Target, the protein component of ribonuclease P: MFAKSNRLKKTVDFRNVSRKGMSFSGEFVQIRFLPNDHDSCRFGFVAGLKVSKKAVVRNKIRRRLSETVKLLTPLINKNFDILIFAKTKIAGKNQKEIAKDVENIFKKAGIYNS

Starting antibody Fv: VH: QVQLQESGPGLVKPSETLSLTCTVSGFSVSDYLLHWVRQAPGKGLEWLGVINGEGDTQYNTPFTSRLTISVDTSKNQFSLKLSSVTAADTAVYYCARLRNIIFDHWGQGTLVTVSS VL: EIVLTQSPDFQSVTPKEKVTITCRASQSVRKYLHWYQQKPDQSPKLLIKHATTLESGIPSRFSGSGSGTDFTLTINSLEAEDAATYYCQQFASFISTFGQGTKLEIK

Computed backbone of the complex, before any changes:
């Protein structure tokens, strides 16, 4: 899990990423980015009803995404507010498969120092 | 091999719409942030706007009312339209690809002249 | 909007001398400041990325320094082929801006 300072919490911050950010889609996730003025990246993880109608399953997916992205954060080359949306194809995917998808998106978006 | 190439009419009449297309090869327009930049004769570079493969755009503030950037993923192209042009819009127009927070590839540029 | 102001606008320089070009941002861009070289009738060419990192294939006489609002491009021992216009660019957000340019000519 991310530290409290690495979490998007305020409604205005979610709205700013949604309105002013830019998105890239992978096979399992869609990721929306907005540069920030903070000392760290801040993340929000979204798993909608189309991914699973069971709240327990959606919460498990959000935790898996959070742990996966935490491992990749040191390679991001500037600080962003980031929303990560699970796609339906994420069901049954392991952490390694998800990490590869997220990493590819970060590289293509030009925010990842490879 | 990564390439970008601007195309469109070189002459546009005042008050009309300037329209350009950037055709890309060696990569997909859906995978990168793609930009338009212009340079008036004897002047500096001016960033115009950006688009992604999903059609999300952001524009430089002076252009928000006149500028439209669009993408056609099936043709691997993105386009610029600038309405209500004046002589001040005469410039070389470049398309460019963003990678690793830099413009790593640029088109050759195309001169558009706004004149009666 | 983040405004970048370069100095000088123009400089006539002697070969083998050290040249310093500055770029000042109206608000912090941290290290998200890049330097480009542009020769007549050519597209801009990246020299320095992230304020200090030399792009592959660029001669080591070029260097960059700074962070926040004040940045410097240095050419240590100018060569004739370095006659060009130099631009700083900030990319602290998706709305980018360029400095007005610094033109270098050889005496």
């Amino acid at each position: 899990m991310f530290a409290k300072s690495n979490r998007l919490k305020k409604t205005v911050d979610f709205r700013n990423v949604s309105r002013k950010g830019m998105s890239f889609s992978g096979e399992f996730v869609q990721i929306r980015f907005l540069p920030n003025d903070h000392d760290s990246c801040r993340f929000g993880f979204v798993a909608g009803l189309k991914v699973s109608k069971k709240a327990v399953v959606r919460n498990k997916i959000r935790r898996r995404l959070s742990e996966t992205v935490k491992l990749l954060t040191p390679l991001i080359n500037k600080n962003f507010d980031i929303l990560i949306f699970a796609k339906t194809k994420i069901a049954g995917k392991n952490q390694k498969e998800i990490a590869k998808d997220v990493e590819n998106i970060f590289k293509k978006a030009g925010i990842y120092n490879s | 091999q990564v390439q970008l190439q601007e195309s469109g009419p070189g002459l546009v009449k005042p008050s009309e719409t300037l329209s350009l297309t950037c055709t890309v090869s060696g990569f997909s327009v859906s995978d990168y942030l793609l930009h338009w930049v212009r340079q008036a004769p004897g002047k500096g570079l001016e960033w115009l706007g950006v688009i992604n493969g999903e059609g999300d755009t952001q524009y430089n503030t002076p252009f928000t009312s006149r500028l439209t950037i669009s993408v056609d993923t099936s043709k691997n192209q993105f386009s610029l339209k600038l309405s209500s042009v004046t002589a001040a819009d005469t410039a070389v127009y470049y398309c460019a690809r963003l990678r690793n927070i830099i413009f790593d590839h640029w088109g050759q540029g195309t001169l558009v002249t706004v004149s009666s | 909007e983040i405004v970048l102001t370069q100095s000088p606008d123009f400089q006539s320089v002697t070969p083998k001398e050290k040249v310093t070009i500055t770029c000042r941002a109206s608000q912090s861009v941290r290290k998200y400041l890049h330097w480009y070289q542009q020769k007549p009738d050519q597209s801009p060419k990246l020299l320095i990325k992230h304020a200090t990192t030399l792009e592959s294939g660029i001669p080591s006489r070029f260097s960059g320094s700074g962070s926040g609002t004040d940045f410097t491009l240095t050419i240590n021992s100018l060569e004739a082929e370095d006659a060009a216009t130099y631009y700083c660019q900030q990319f602290a957000s998706f709305i980018s801006t360029f400095g007005q340019g610094t033109k270098l000519e050889i005496k």

The site centers on a hydrophobic patch of target strand residues: M22, F24, F33, L34, P35 and F80. Around it lie helical R19 and K20, the acidic loop from N36 to D39, N79, and the stretch from K107 to S114. Binder residues are labeled VH or VL, and unlabeled residues belong to the target. Numbering is sequential along each chain and follows no antibody scheme. All structures and binding effects here are computed, not measured.

Step 1 combines VH Y to M at position 32 with VH V to W at position 50. Relative to the starting design, the pair is predicted to strongly disfavor complex formation. Originally VH V50 rests against M22, while VH Y32 only grazes K108. The variant has no reliable bound structure. Tryptophan may crowd M22, but neither swap can be blamed alone.

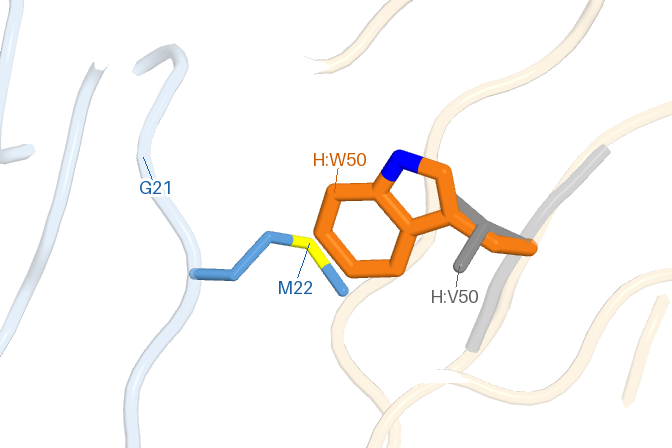
VH V to W at position 50, overlaid on the earlier pose, with the old side chain gray, the new one orange, and target G21 and M22 blue. These views use one predicted model apiece and draw its polar contacts as dashes; the discussion ignores those that don't recur across predictions.

Step 2 swaps VH Q to K at position 58, and the predicted effect is stronger binding. The glutamine touches M22 and hydrogen bonds to the K20 backbone. Lysine keeps these contacts, leans on K20, and also bonds to the backbones of R19 and G21. Backbone carbonyls suit its ammonium group, which may outweigh the like charge of nearby R32. This variant becomes the parent, the best design so far and the base for further swaps.

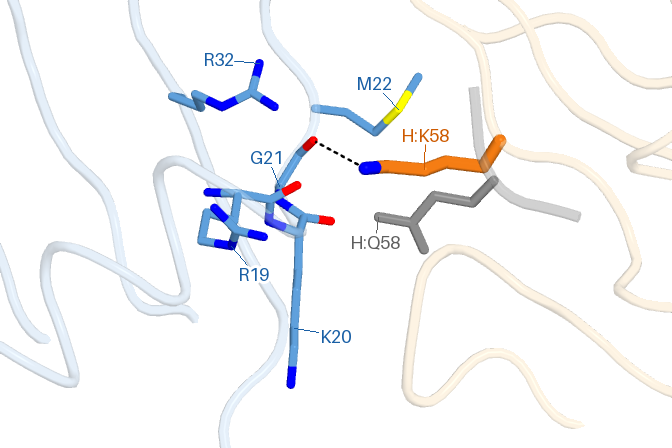
VH Q to K at position 58, with target R19 to M22 and R32.

Step 3 assesses VL F to V at position 94, and modelled binding is far weaker than the parent's. This CDR-L3 ring lies across G21, M22, F33 and P35. With valine, the antibody cannot be placed confidently, plausibly because a short, branched side chain cannot span that surface.

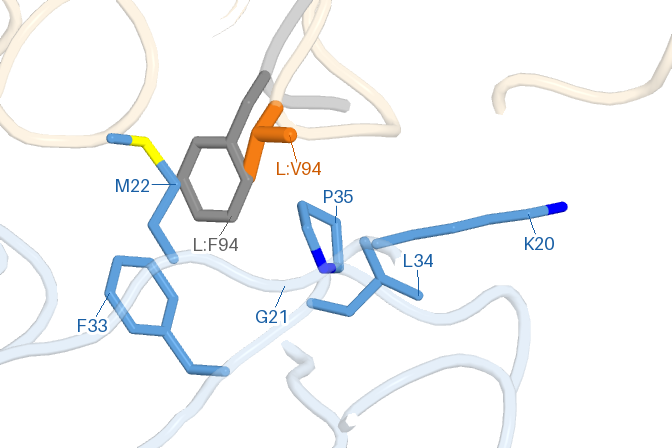
VL F to V at position 94, with target G21, M22, F33 and P35.

In step 4, if you swap VH L to K at position 33, predicted binding drops sharply. The CDR-H1 leucine sits against M22 and F24, and no dependable complex emerges with lysine. Burying a charge against these nonpolar side chains is the likely cost.

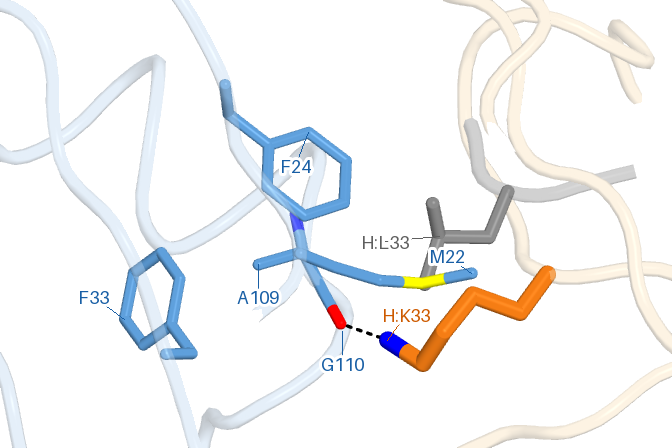
VH L to K at position 33, with target M22, F24 and F33.

The step 5 mutant, VH N to I at position 52, is expected to bind much less avidly than the parent. The CDR-H2 asparagine hydrogen bonds to the S23 backbone, which an isoleucine side chain cannot do. That loss may explain the result, although the variant's placement is too uncertain to confirm it.

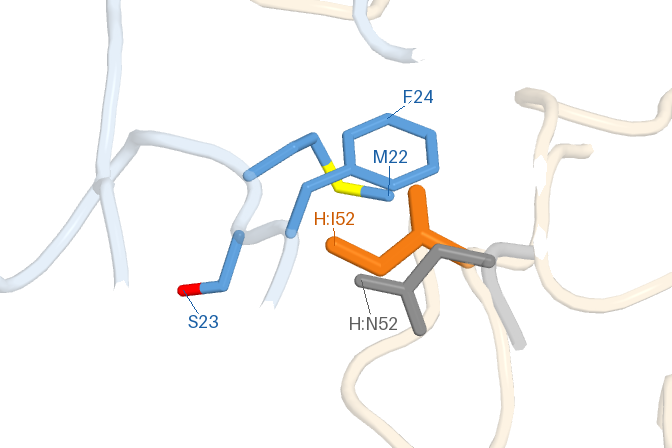
VH N to I at position 52, overlaid on the earlier pose, with target M22, S23 and F24.

Step 6, VH D to L at position 56, is computed to greatly disfavor complex formation relative to the parent. The aspartate touches M22 and forms a salt bridge with R32. Leucine yields no trustworthy pose. It could in principle pack against methionine, so the missing charge partner for R32 is the likelier problem.

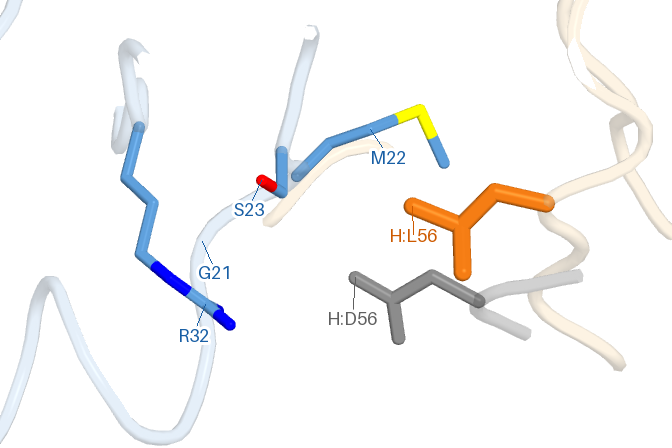
VH D to L at position 56, with target M22, S23 and R32.

Step 7 swaps VL R to Y at position 30, and the expected effect is much stronger binding. The CDR-L1 arginine bonds to the D37 and H38 backbones and forms a salt bridge with D39. Tyrosine instead lies against D37 and hydrogen bonds to N79. Meanwhile VL Y32 gives up contacts with N79, and both it and VH I101 gain packing against P35. The new packing seems worth more than the salt bridge. This variant is the new parent.

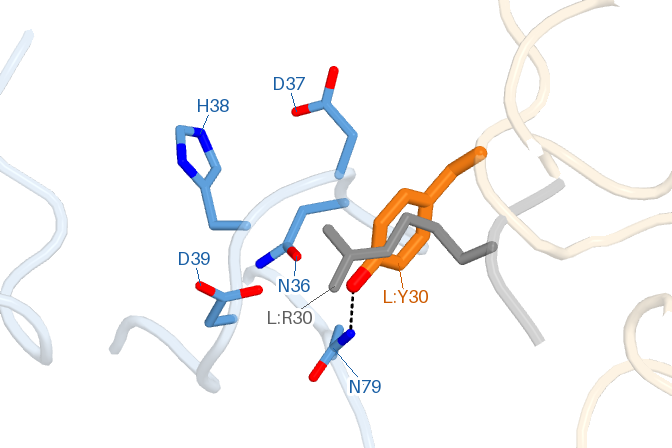
VL R to Y at position 30, with target N36 to D39 and N79.

Step 8 examines VL Y to S at position 30, whose predicted binding is weaker than the parent's. Serine still touches D37 and adds a hydrogen bond to it, but the bond to N79 disappears, as does a salt bridge between VH D31 and K108. A small hydroxyl side chain apparently cannot replace the ring's reach and surface.

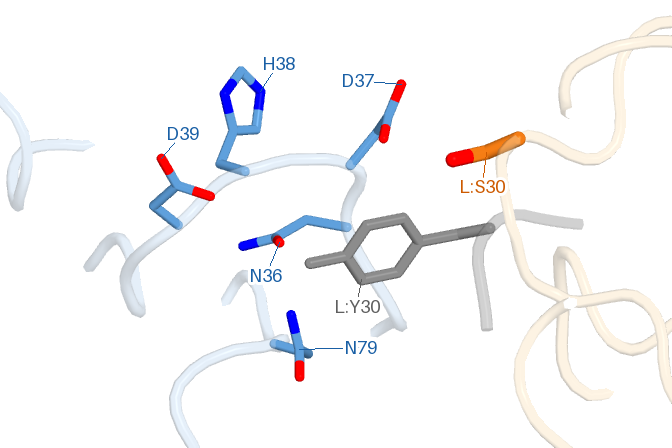
VL Y to S at position 30, with target D37 and N79.

In step 9, if you make VH D to E at position 56 together with VH I to M at position 101, modelled binding goes up. Glutamate keeps the R32 salt bridge and, with its extra length, reaches M22 and the S23 backbone. In CDR-H3, methionine covers P35 and F80 as isoleucine does. Elsewhere, VH Y32 gains a backbone hydrogen bond with K108, and it and VH R99 settle against G110. Neither swap can take sole credit, and both pass into the new parent.

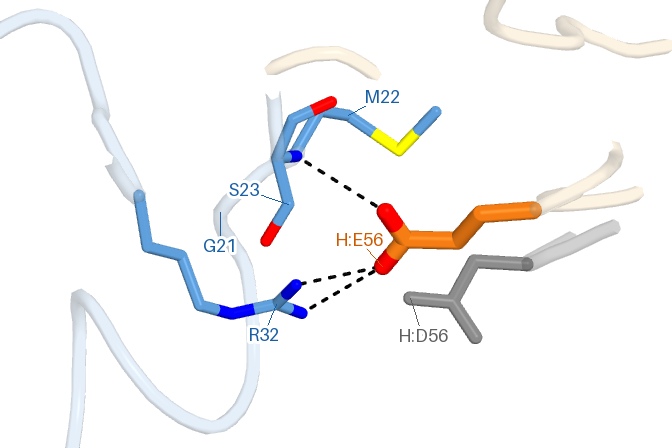
VH D to E at position 56, with target M22, S23 and R32.

The step 10 mutant, with VH Y to F at position 32 and VH M to F at position 101, is predicted to bind far less avidly than the parent. VH F32 loses the K108 backbone bond and G110 packing, merely brushing F24 and K108. VH R99 also lets go of G110 and Y112. VH F101 keeps P35 and F80 and adds F33 and K78, so wider contact is no guarantee of gain. The rigid ring may displace neighboring loops, or the lost hydroxyl may matter.

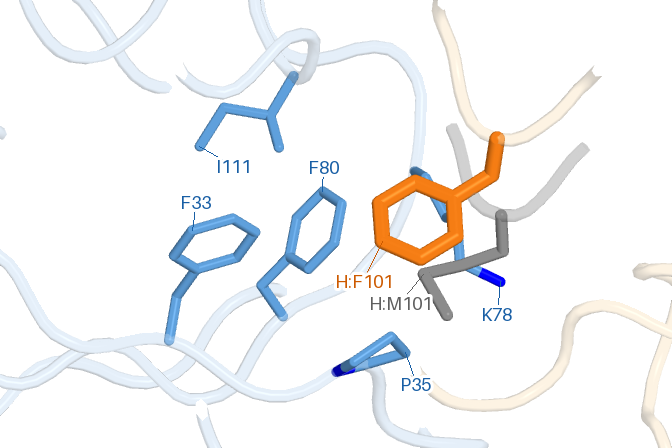
VH M to F at position 101, with target F33, P35, K78 and F80.

Relative to the parent, step 11, VL F to D at position 94, is modelled as heavily disfavoring complex formation. Aspartate touches only K20, abandoning the ring's contacts with G21, M22 and F33 through P35. VH E56 loses its M22 packing too. A small carboxylate appears ill suited to this hydrophobic patch.

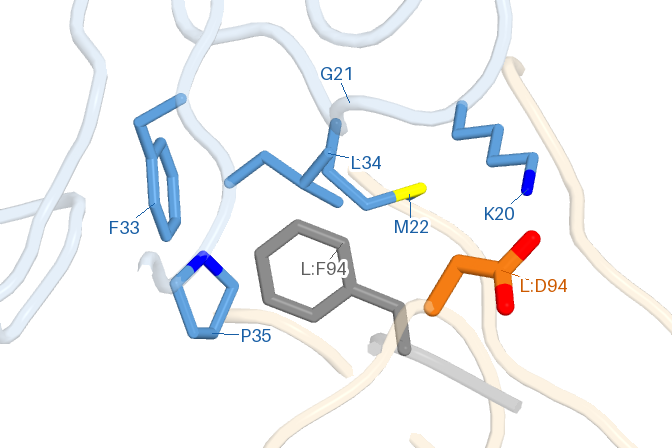
VL F to D at position 94, with target K20 to M22 and F33 to P35.

Step 12 swaps VL A to M at position 92, and predicted binding gets neither appreciably stronger nor weaker. Alanine skims P35, while methionine skims P35 and D37. The longer side chain seems to find little to hold, so the parent keeps alanine.

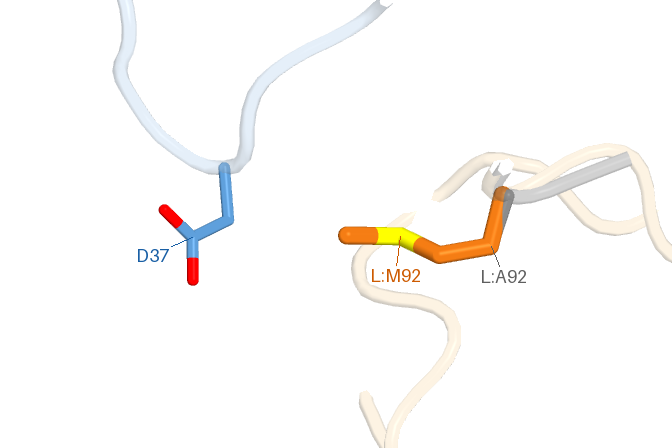
VL A to M at position 92, with target D37.

Step 13 assesses VH R to A at position 99 with VL Y to R at position 30, and computed binding is weaker than the parent's. VH R99 rests on G110 and bonds to the Y112 backbone, whereas alanine makes no lasting contact. VL Y30, which in this parent touches D37 and bonds to D39, gives way to an arginine that engages D37 and H38 and regains the D39 salt bridge. The decline agrees with step 7, but the alanine's share is unknown.

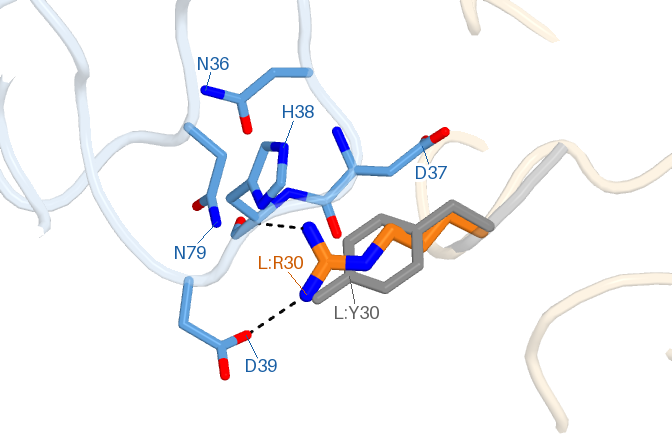
VL Y to R at position 30, with target D37, H38 and D39.

In step 14, if you swap VL F to L at position 94, expected binding falls steeply. Leucine retains G21, M22, F33 and P35 and loses only L34, while VH Y32 slips from K108 and G110. The local contacts hardly explain so large a drop. Taken with valine and aspartate, it suggests that the ring's size and flat shape matter beyond hydrophobicity.

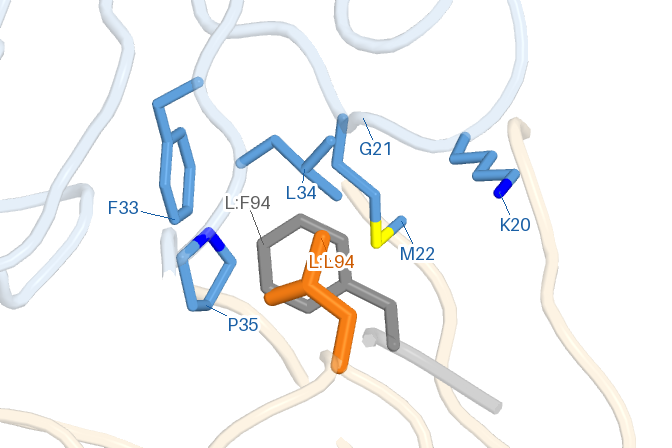
VL F to L at position 94, with target G21, M22 and F33 to P35.

The step 15 mutant, VL K to Y at position 31, is predicted to bind about as well as the parent. Both residues hydrogen bond to N79. Tyrosine also packs against it, but neighboring VL Y32 loses its packing with N36. The changes may cancel, and lysine stays.

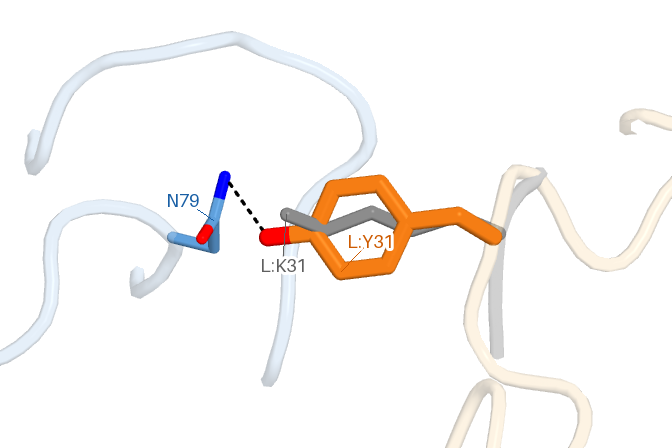
VL K to Y at position 31, with target N79.

Step 16, VL Y to N at position 30, is expected to disfavor complex formation relative to the parent. Asparagine stays against D37 but bonds to the N36 backbone in place of D39. Across the interface, VH Y32 loses K108 and G110, and VH R99 loses Y112. As with serine, hydrogen bonding does not seem to make up for the ring.

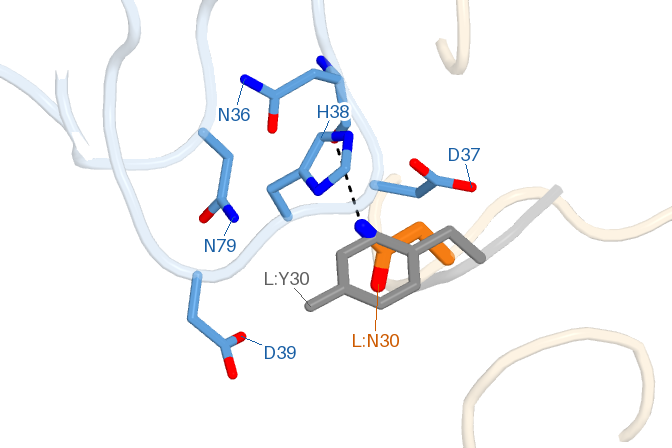
VL Y to N at position 30, with target N36, D37 and D39.

Step 17 swaps VH K to G at position 58, and the computed effect is much weaker binding. The lysine bonds to the R19 and G21 backbones and lies along K20 and M22. Glycine maintains none of this, which supports the idea that both the long stem and the polar tip are useful.

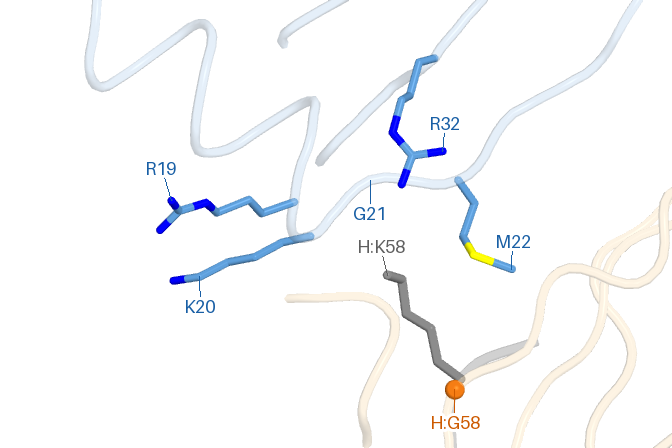
VH K to G at position 58, with target R19 to M22 and R32.

Step 18 examines VH L to K at position 33 in the current parent, and predicted binding is far weaker. As in step 4, leucine's packing against M22 and F24 gives way to an unreliable pose. The gains elsewhere apparently cannot offset a charge here.

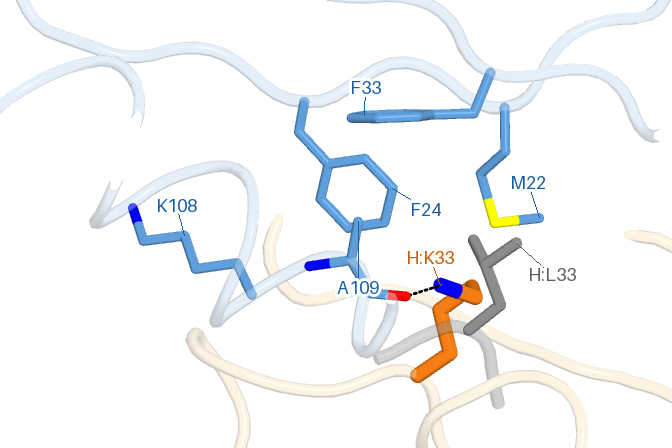
VH L to K at position 33, with target M22, F24 and K108.

The best design is the parent from step 9, predicted to bind far better than the start and with a confidently modelled interface. It carries VH E56, VH K58, VH M101 and VL Y30.

Its sequence: VH: QVQLQESGPGLVKPSETLSLTCTVSGFSVSDYLLHWVRQAPGKGLEWLGVINGEGETKYNTPFTSRLTISVDTSKNQFSLKLSSVTAADTAVYYCARLRNMIFDHWGQGTLVTVSS VL: EIVLTQSPDFQSVTPKEKVTITCRASQSVYKYLHWYQQKPDQSPKLLIKHATTLESGIPSRFSGSGSGTDFTLTINSLEAEDAATYYCQQFASFISTFGQGTKLEIK

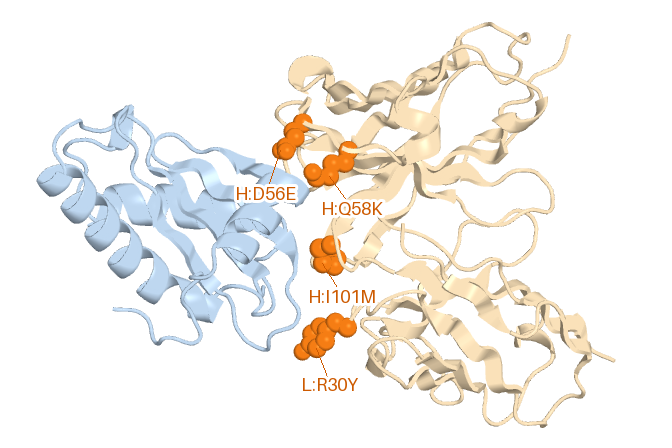
The final complex, with the target pale blue, the binder pale orange, and side chains that differ from the start as orange spheres.

The predictions favor close nonpolar cover of the target's strands: phenylalanine at VL 94 across M22, F33 and P35, and leucine at VH 33 against M22 and F24. Valine at VH 50 and methionine at VH 101 complete that cover, though these positions change only in paired swaps.

Around this core, they favor a hydrogen-bonding amide at VH 52 for the S23 backbone, an acid at VH 56 for R32, and lysine at VH 58 for the backbone from R19 to G21. Beside the acidic loop, tyrosine at VL 30 outperforms even the oppositely charged arginine. VH Y32 and VH R99 hold the stretch from K108 to Y112 and seem worth keeping, again on paired evidence. VL 31 and VL 92 each tolerate the one larger residue tried, without benefit.

The predictions argue against smaller or charged residues at VL 94, lysine at VH 33, aliphatic replacements at VH 52 or VH 56, removing the side chain at VH 58, and small polar residues at VL 30. Added aromatic bulk at VH 50 or VH 101 also calls for caution.